The target is a polymerase nucleotidyl transferase domain-containing protein from Thermodesulfobacteriales.

Target sequence: MANNNKWTQKLRKLLNEFCEKNKVEEVEVYLFGSRAWGKPMRASDFDLVIKGPSYIISELREFLEESTFPYEVDVVWWEELSDELRKKILTQGEKWI

Starting binder sequence: PLQILLEEFVETAPNGDEYVGQLFRIPAAPERPYRVLFERFRRDAAGNRVRQVLLDRSKMTEDQALELFENHVEATLDEL

Co-folded model of the target and the binder:
């Protein structure tokens, strides 16, 4: 309910902070998984996919690990996904960047 | 002492699960001496108290650890 929106907004703010600090350009970020197409009720992880240069994945993971965000954030690279999952993300995911 | 308890959060969920959060200072680690521990205790069908570690993070500054502790308290309360 309202708590998912608050933590979703905080994570989006962290992502924008990351992109600003690192001068990240030409990247797309999608929320997928249970928080996008399921019904996340409790301590569900956030699943993010990054469409962009591969170096961003490890840098974003490190940034998030050093943060104080209280939920786990799984960061995956677009190029590592199956075609089936990519299609689902484009139709049922949430584009954040 | 090996660690000094500075703050404690205890809450019981409606289903009977108990949540315990603790903030520690570790004197032997003067540069980044803070630790945050969050646990859940749940009774199984036999009545045994089962412990699950939800978070155990060390090597933090005071400000980082306090913010992490407060965020996890807030997230826990939001989910009750």
């Amino acid at each position: 309910m309202a708590n998912n929106n608050k933590w979703t907004q905080k994570l989006r703010k962290l992502l924008n902070e990351f992109c600003e600090k690192n001068k990240v350009e030409e990247v797309e970020v999608y929320l997928f998984g249970s928080r996008a197409w399921g019904k996340p009720m409790r301590a569900s992880d956030f699943d993010l996919v990054i469409k962009g240069p591969s170096y961003i994945i490890s840098e974003l993971r490190e940034f998030l690990e050093e943060s104080t965000f209280p939920y786990e954030v799984d960061v995956v690279w677009w190029e590592e996904l199956s075609d089936e999952l990519r299609k689902k993300i484009l139709t049922q995911g949430e584009k954040w960047i | 002492p090996l660690q000094i308890l500075l703050e404690e959060f205890v809450e019981t969920a409606p289903n009977g699960d108990e949540y315990v959060g603790q903030l520690f200072r570790i004197p032997a680690a003067p540069e980044r001496p803070y630790r945050v521990l969050f646990e859940r205790f749940r009774r199984d069908a036999a009545g045994n108290r089962v412990r699950q570690v939800l978070l155990d993070r060390s090597k933090m500054t005071e400000d980082q650890a306090l913010e992490l502790f407060e965020n996890h308290v807030e997230a826990t309360l939001d989910e009750l």

All structures and outcomes here are predicted by a model, and none is measured in an experiment.

Trial 1. How does the starting binder fare with asparagine in place of Leu68?

Prediction: It ranks worse. Leu68, on the binder's helix, rests against the target's Thr68, and asparagine keeps that contact. Being polar and less suited to a helix, it probably makes a poorer neighbor for the threonine's methyl group. The starting design remains the incumbent, the best so far.

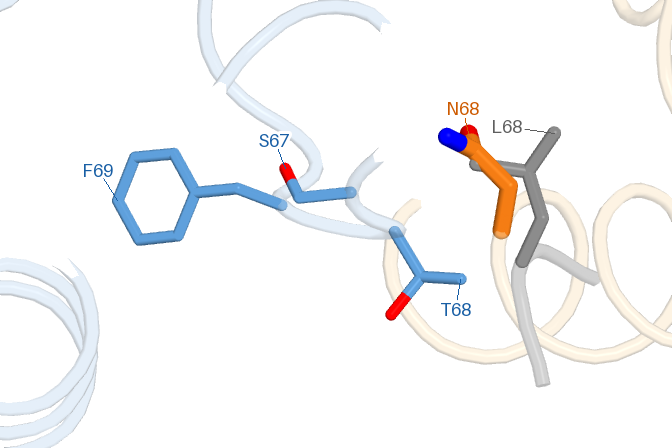
Asparagine in place of binder Leu68 near target Ser67, Thr68 and Phe69, with the old side chain gray, the new one orange and target residues blue. Only one of the repeated predictions is pictured each time, with dashes for its possible hydrogen bonds; only those that persist from model to model count as bonds in the text.

Trial 2. What happens with histidine in place of Glu67 and alanine in place of Glu74 on the binder's helix?

Prediction: The variant ranks far lower, and the model cannot place it reliably. In the incumbent, Glu67 hydrogen-bonds to target Thr68, while Glu74 forms a salt bridge with target Lys6 and lies against Trp7. Alanine cannot make that bridge, but either mutation could be responsible.

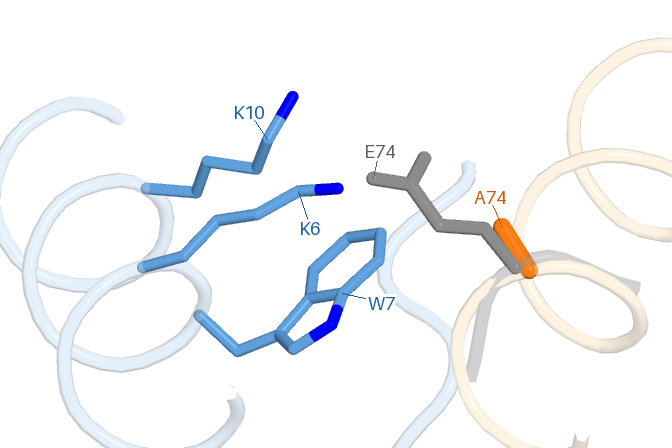
Alanine in place of binder Glu74, with target Lys6, Trp7 and Lys10.

Trial 3. Does the binder gain or lose with glutamine in place of Glu67 and isoleucine in place of Glu79?

Prediction: It comes out behind. Gln67 still touches target Thr68 but loses the hydrogen bond. Ile79, on the same helix, stays against target Arg42 and gains a backbone hydrogen bond to it, yet gives up the glutamate's packing and hydrogen bond with target Tyr71. The lost polar contacts plausibly outweigh the gain.

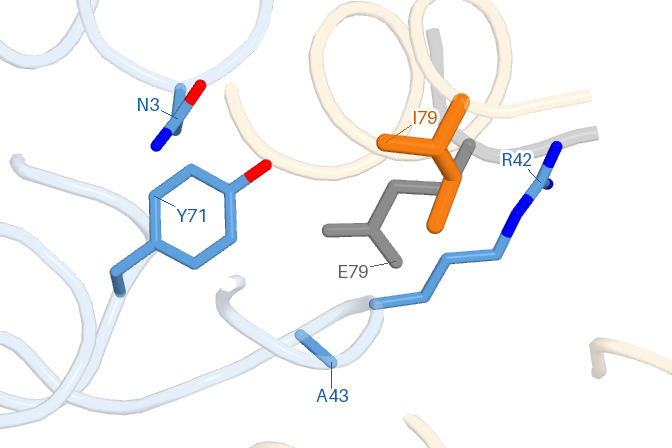
Isoleucine in place of binder Glu79, with target Arg42, Ala43 and Tyr71.

Trial 4. What about aspartate in place of Ala46 and alanine in place of Glu79?

Prediction: A weaker binder is expected. Binder position 46 lies in a loop and has no lasting target contact in either form. Ala79 still meets target Arg42 but loses Tyr71, while the backbone of binder Asp78 gains a hydrogen bond to Arg42. The loss at Tyr71 is the likelier cause, though it is not tested alone.

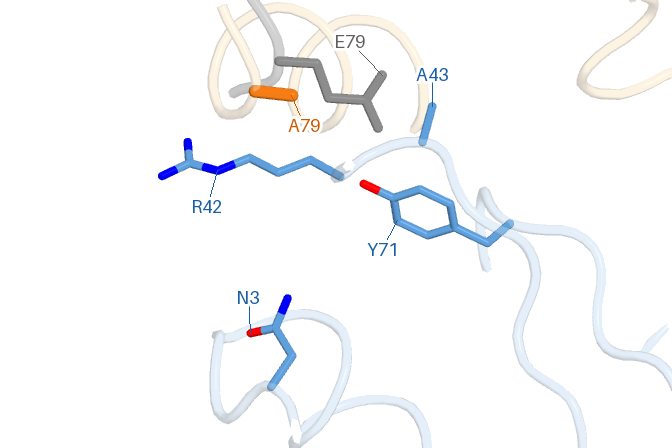
Alanine in place of binder Glu79, with target Arg42, Ala43 and Tyr71.

Trial 5. How does methionine in place of Lys59 compare with the incumbent?

Prediction: It ranks better and becomes the incumbent. Lys59, on the binder's fourth strand, has no persistent contact, and methionine only grazes target Glu65, Glu66 and Ser67. Nearby, binder Arg57 gains a hydrogen bond to the backbone of target Leu64. The benefit may come from this strand settling against the target more than from methionine's own contacts.

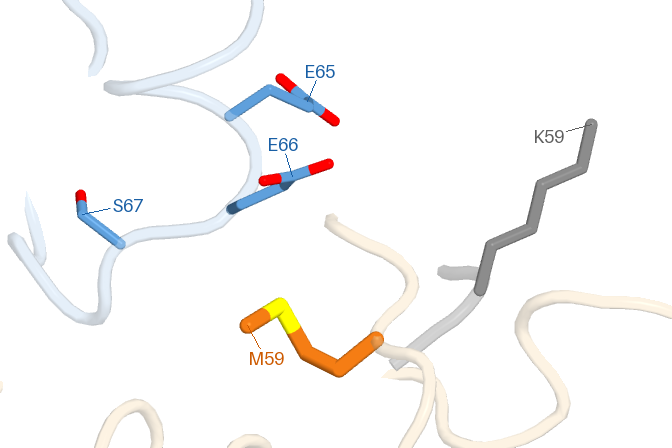
Methionine in place of binder Lys59 near target Glu65, Glu66 and Ser67, with the old binder overlaid on the new pose.

Trial 6. What does arginine in place of Glu7 do?

Prediction: The variant is inferior by the score. Neither residue, on the binder's first strand, holds a contact with the target. Binder Gln64 gains a hydrogen bond to target Glu66, while binder Arg57 loses its bond to target Leu64. The charge reversal presumably acts indirectly.

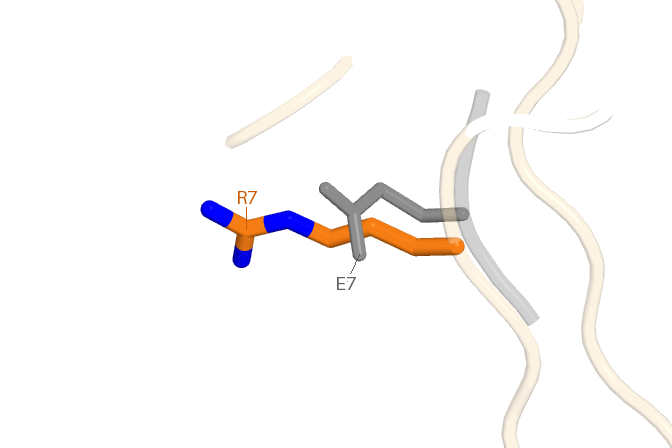
Arginine in place of binder Glu7, with no target residue near enough to show.

Trial 7. Where does the binder rank with isoleucine in place of Leu68?

Prediction: Far lower. Isoleucine still sits against target Thr68, but the surroundings shift. Binder Arg32 moves its salt bridge from target Glu66 to Glu65, binder Gln64 bonds to the backbone of those glutamates, and binder Arg57 lets go of target Leu64. Since asparagine also falls short here, leucine's shape and comfort in a helix seem to matter, beyond simply being hydrophobic.

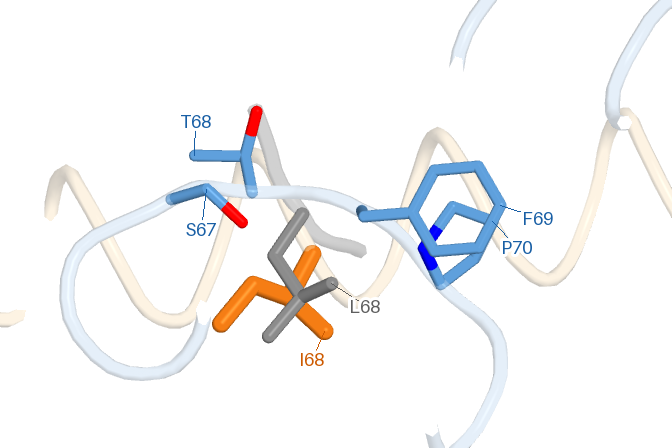
Isoleucine in place of binder Leu68, with target Ser67, Thr68, Phe69 and Pro70.

Trial 8. What follows from proline in place of Ala75?

Prediction: The design falls far behind, with no dependable binding arrangement. Binder Ala75 nestles against target Trp7 and Tyr71. Proline lacks the backbone hydrogen that a helix needs, so it probably distorts the segment facing these aromatic rings.

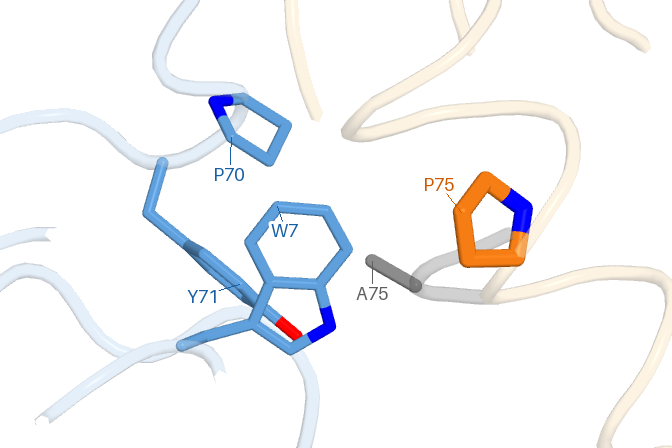
Proline in place of binder Ala75 near target Trp7, Pro70 and Tyr71, with the variant overlaid on the earlier design's pose.

Trial 9. How does aspartate in place of Glu74 fare?

Prediction: It ranks worse. Glutamate lies along target Lys6 and Trp7 and pairs with the lysine's charge, whereas aspartate only brushes them. Binder Gln64 gains hydrogen bonds to target Glu66, and binder Arg57 loses its bond to target Leu64. Aspartate has the same charge but is one carbon shorter, which suggests that this position needs reach as well.

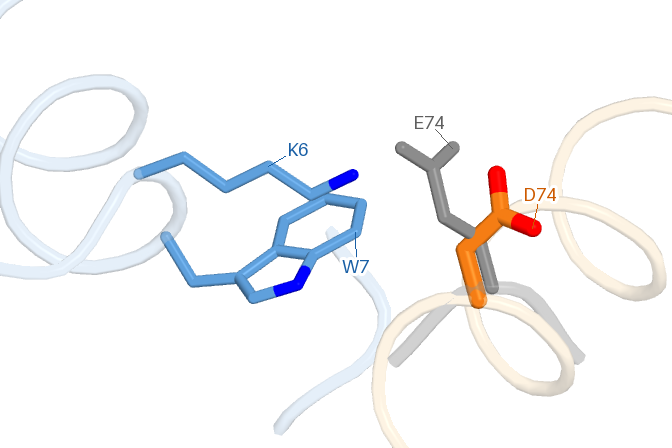
Aspartate in place of binder Glu74, with target Lys6 and Trp7.

Trial 10. What is the effect of valine in place of Gln64 with alanine in place of Glu79?

Prediction: The pair ranks lower. At binder position 64, near the start of the helix, both residues merely skim target Glu66 and Thr68. Binder Met59 now packs against Glu66, but Ala79 loses the hydrogen bonds to target Arg42 and Tyr71. The contacts point toward position 79, without proving it.

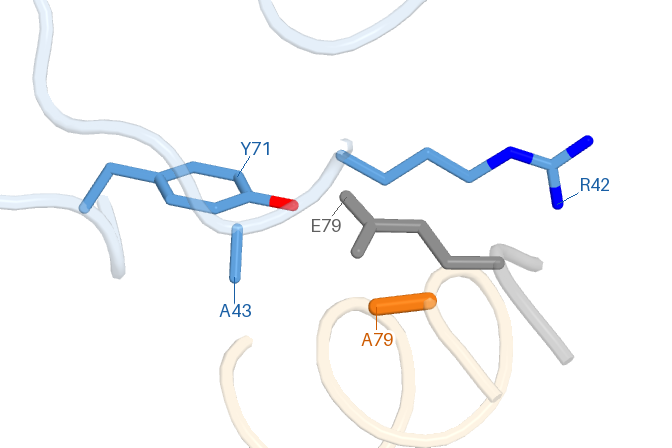
Alanine in place of binder Glu79, with target Arg42, Ala43 and Tyr71.

Trial 11. How does the binder do with aspartate in place of Asn15?

Prediction: It is expected to be a stronger binder and becomes the incumbent, keeping Met59. Asn15, in a binder loop, has no stable target contact. Aspartate forms a salt bridge with target Arg42, and binder Asp17 now does too. Adding negative charge with almost no change in size apparently draws this loop to the arginine.

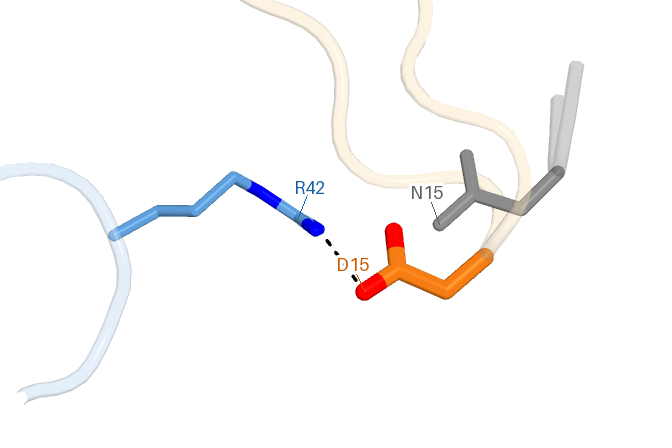
Aspartate in place of binder Asn15, with target Arg42.

Trial 12. What comes of glutamate in place of Asp15 and leucine in place of Arg57?

Prediction: The variant is far inferior by the score, and its position on the target is uncertain. Binder Arg57 hydrogen-bonds to the backbone of target Leu64, Ser67 and Phe69 and lies against Glu65. Leucine's side chain cannot make such bonds, which makes it the natural suspect, although the longer Glu15 might also upset the bridge to target Arg42.

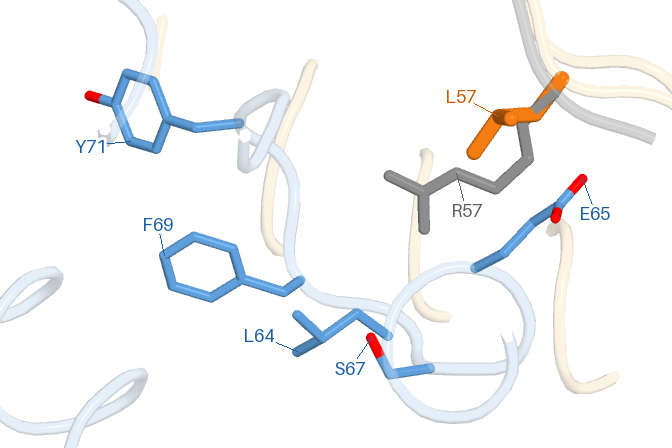
Leucine in place of binder Arg57 near target Leu64, Glu65, Ser67 and Phe69, with the variant overlaid on the earlier design's pose.

Trial 13. How do arginine in place of Leu55 and isoleucine in place of Glu79 compare with the incumbent?

Prediction: They come out behind. On the binder's fourth strand, position 55 trades packing against target Glu72 for a hydrogen bond to the backbone of Phe69. Ile79 touches target Arg42 and Ala43 but loses the hydrogen bonds to Ala43 and Tyr71.

Binder Asp78 gains a backbone bond to target Arg42, but the salt bridges from binder Asp15 and Asp17 to that arginine vanish, as does the one from binder Arg32 to target Glu66. These polar losses probably dominate, whichever mutation causes them.

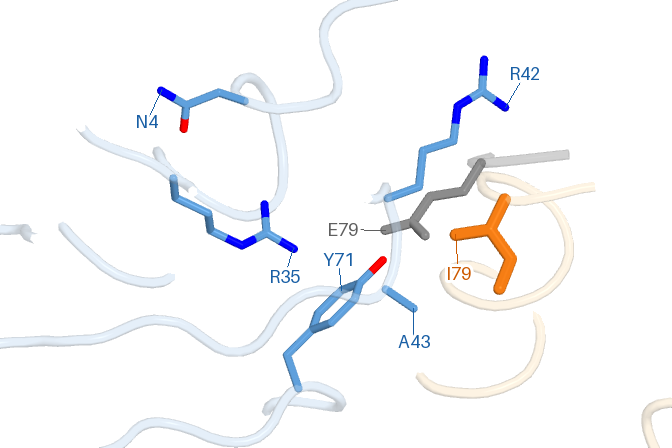
Isoleucine in place of binder Glu79, with target Arg35, Arg42, Ala43 and Tyr71.

Trial 14. What happens with glutamine in place of Asp15 and isoleucine in place of Glu79?

Prediction: The design ranks far worse, and the model finds no convincing way to seat it. Both original residues are acidic and contact target Arg42, and binder Glu79 also bonds to target Ala43 and Tyr71. Neutralizing them together plausibly removes much of the hold on this patch, though their shares cannot be separated.

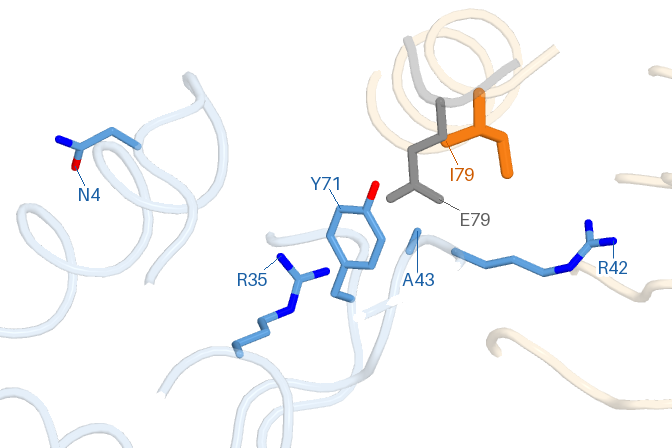
Isoleucine in place of binder Glu79, with target Arg35, Arg42, Ala43 and Tyr71.

Trial 15. Where does the binder stand with arginine in place of Met60 and valine in place of Gln64?

Prediction: It ranks higher, and both mutations join Asp15 and Met59 in the new incumbent. Met60, in the loop before the binder's helix, makes no regular contact, whereas arginine forms a salt bridge with target Glu66. Val64, like glutamine, only grazes target Glu66 and Thr68, and binder Met59 packs against Glu66. The new charge pair is an appealing explanation, but valine may contribute, since the Met59 contact also accompanies it in trial 10.

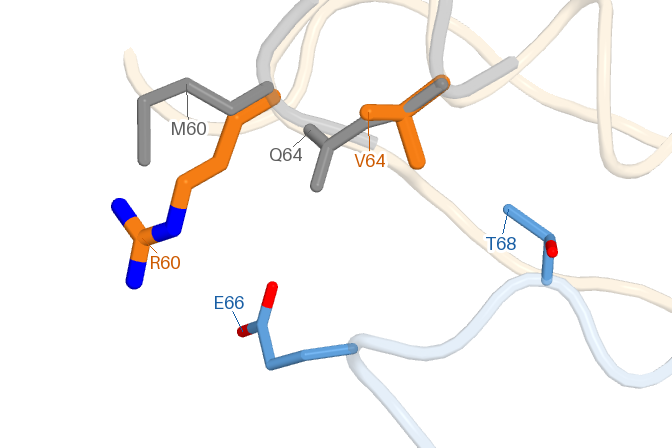
Arginine in place of binder Met60 and valine in place of Gln64, with target Glu66 and Thr68.

Trial 16. What does histidine in place of Gln22 do?

Prediction: The ranking is about the same, and the incumbent stays. This position on the binder's second strand has no sustained target contact with either residue, consistent with the lack of effect.

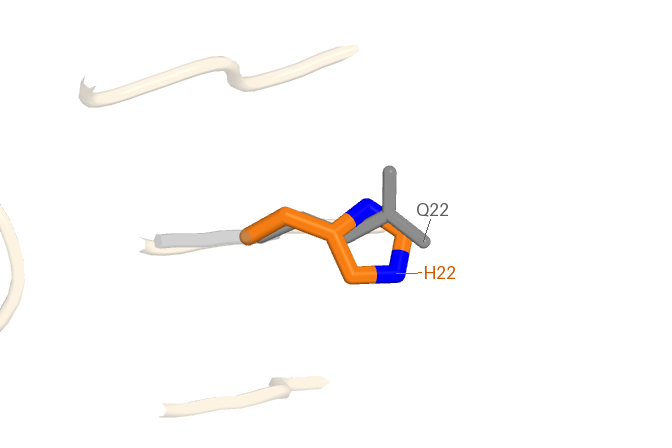
Histidine in place of binder Gln22, with no target residue near enough to show.

Trial 17. How does alanine in place of Asp63 fare?

Prediction: It comes out roughly level and is not kept. Although on the binder's helix, neither residue engages the target, so the charge here appears dispensable.

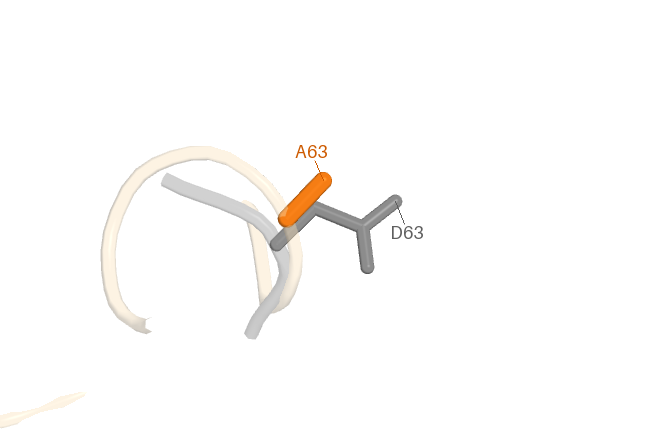
Alanine in place of binder Asp63, with no target residue near enough to show.

Trial 18. What is the result of isoleucine in place of Thr12?

Prediction: A much weaker binder is expected. Neither residue, on the binder's first strand, keeps a contact with the target. Binder Arg57 loses its hydrogen bond to target Leu64, but the contacts do not explain so large a drop.

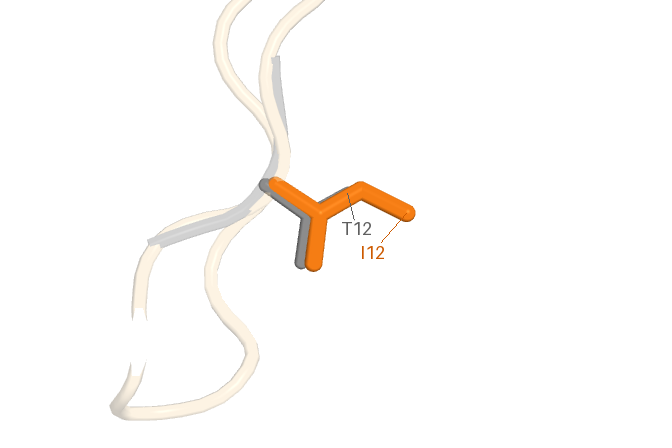
Isoleucine in place of binder Thr12, with the old binder overlaid on the new pose and no target residue near enough to show.

The best design overall is the incumbent from trial 15, carrying Asp15, Met59, Arg60 and Val64. It ranks far better than the start, and its interface is predicted with confidence.

Final binder sequence: PLQILLEEFVETAPDGDEYVGQLFRIPAAPERPYRVLFERFRRDAAGNRVRQVLLDRSMRTEDVALELFENHVEATLDEL

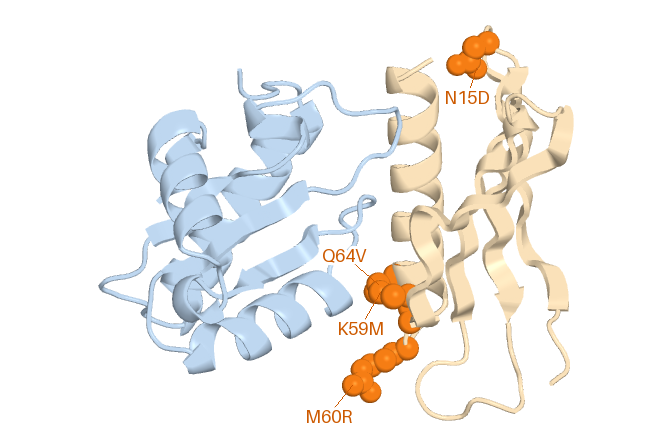
The final complex, with the target pale blue, the binder pale orange and the side chains that differ from the start as orange spheres.

The predictions favor an unbroken binder helix laid across the target's Lys6, Trp7 and the loop from Thr68 to Tyr71. On that helix, leucine is preferred at 68, a small alanine fits at 75, and a full-length glutamate at 74 reaches target Lys6, as does Asp78. Binder Glu67 and Asn71 hydrogen-bond to target Thr68, and His72 meets target Pro70, though positions 71, 72 and 78 are never varied.

On either side, the predictions favor complementary charge. Target Arg42 is met by binder Asp15 and Glu79, the latter also bonding to target Ala43 and Tyr71. Every variant lacking Glu79 ranks lower, although each carries another mutation. Target Glu66 is met by binder Arg32 and Arg60, with Met59 packed alongside, while binder Arg57 grips the neighboring target backbone.

The changes to avoid, by these predictions, are proline at binder position 75, asparagine or isoleucine at 68, a shorter side chain at 74, and probably the loss of Arg57 or of the acids around target Arg42. Binder positions 22 and 63 tolerate the mutations tried, but arginine at 7 and isoleucine at 12 are disfavored even though neither holds a contact with the target.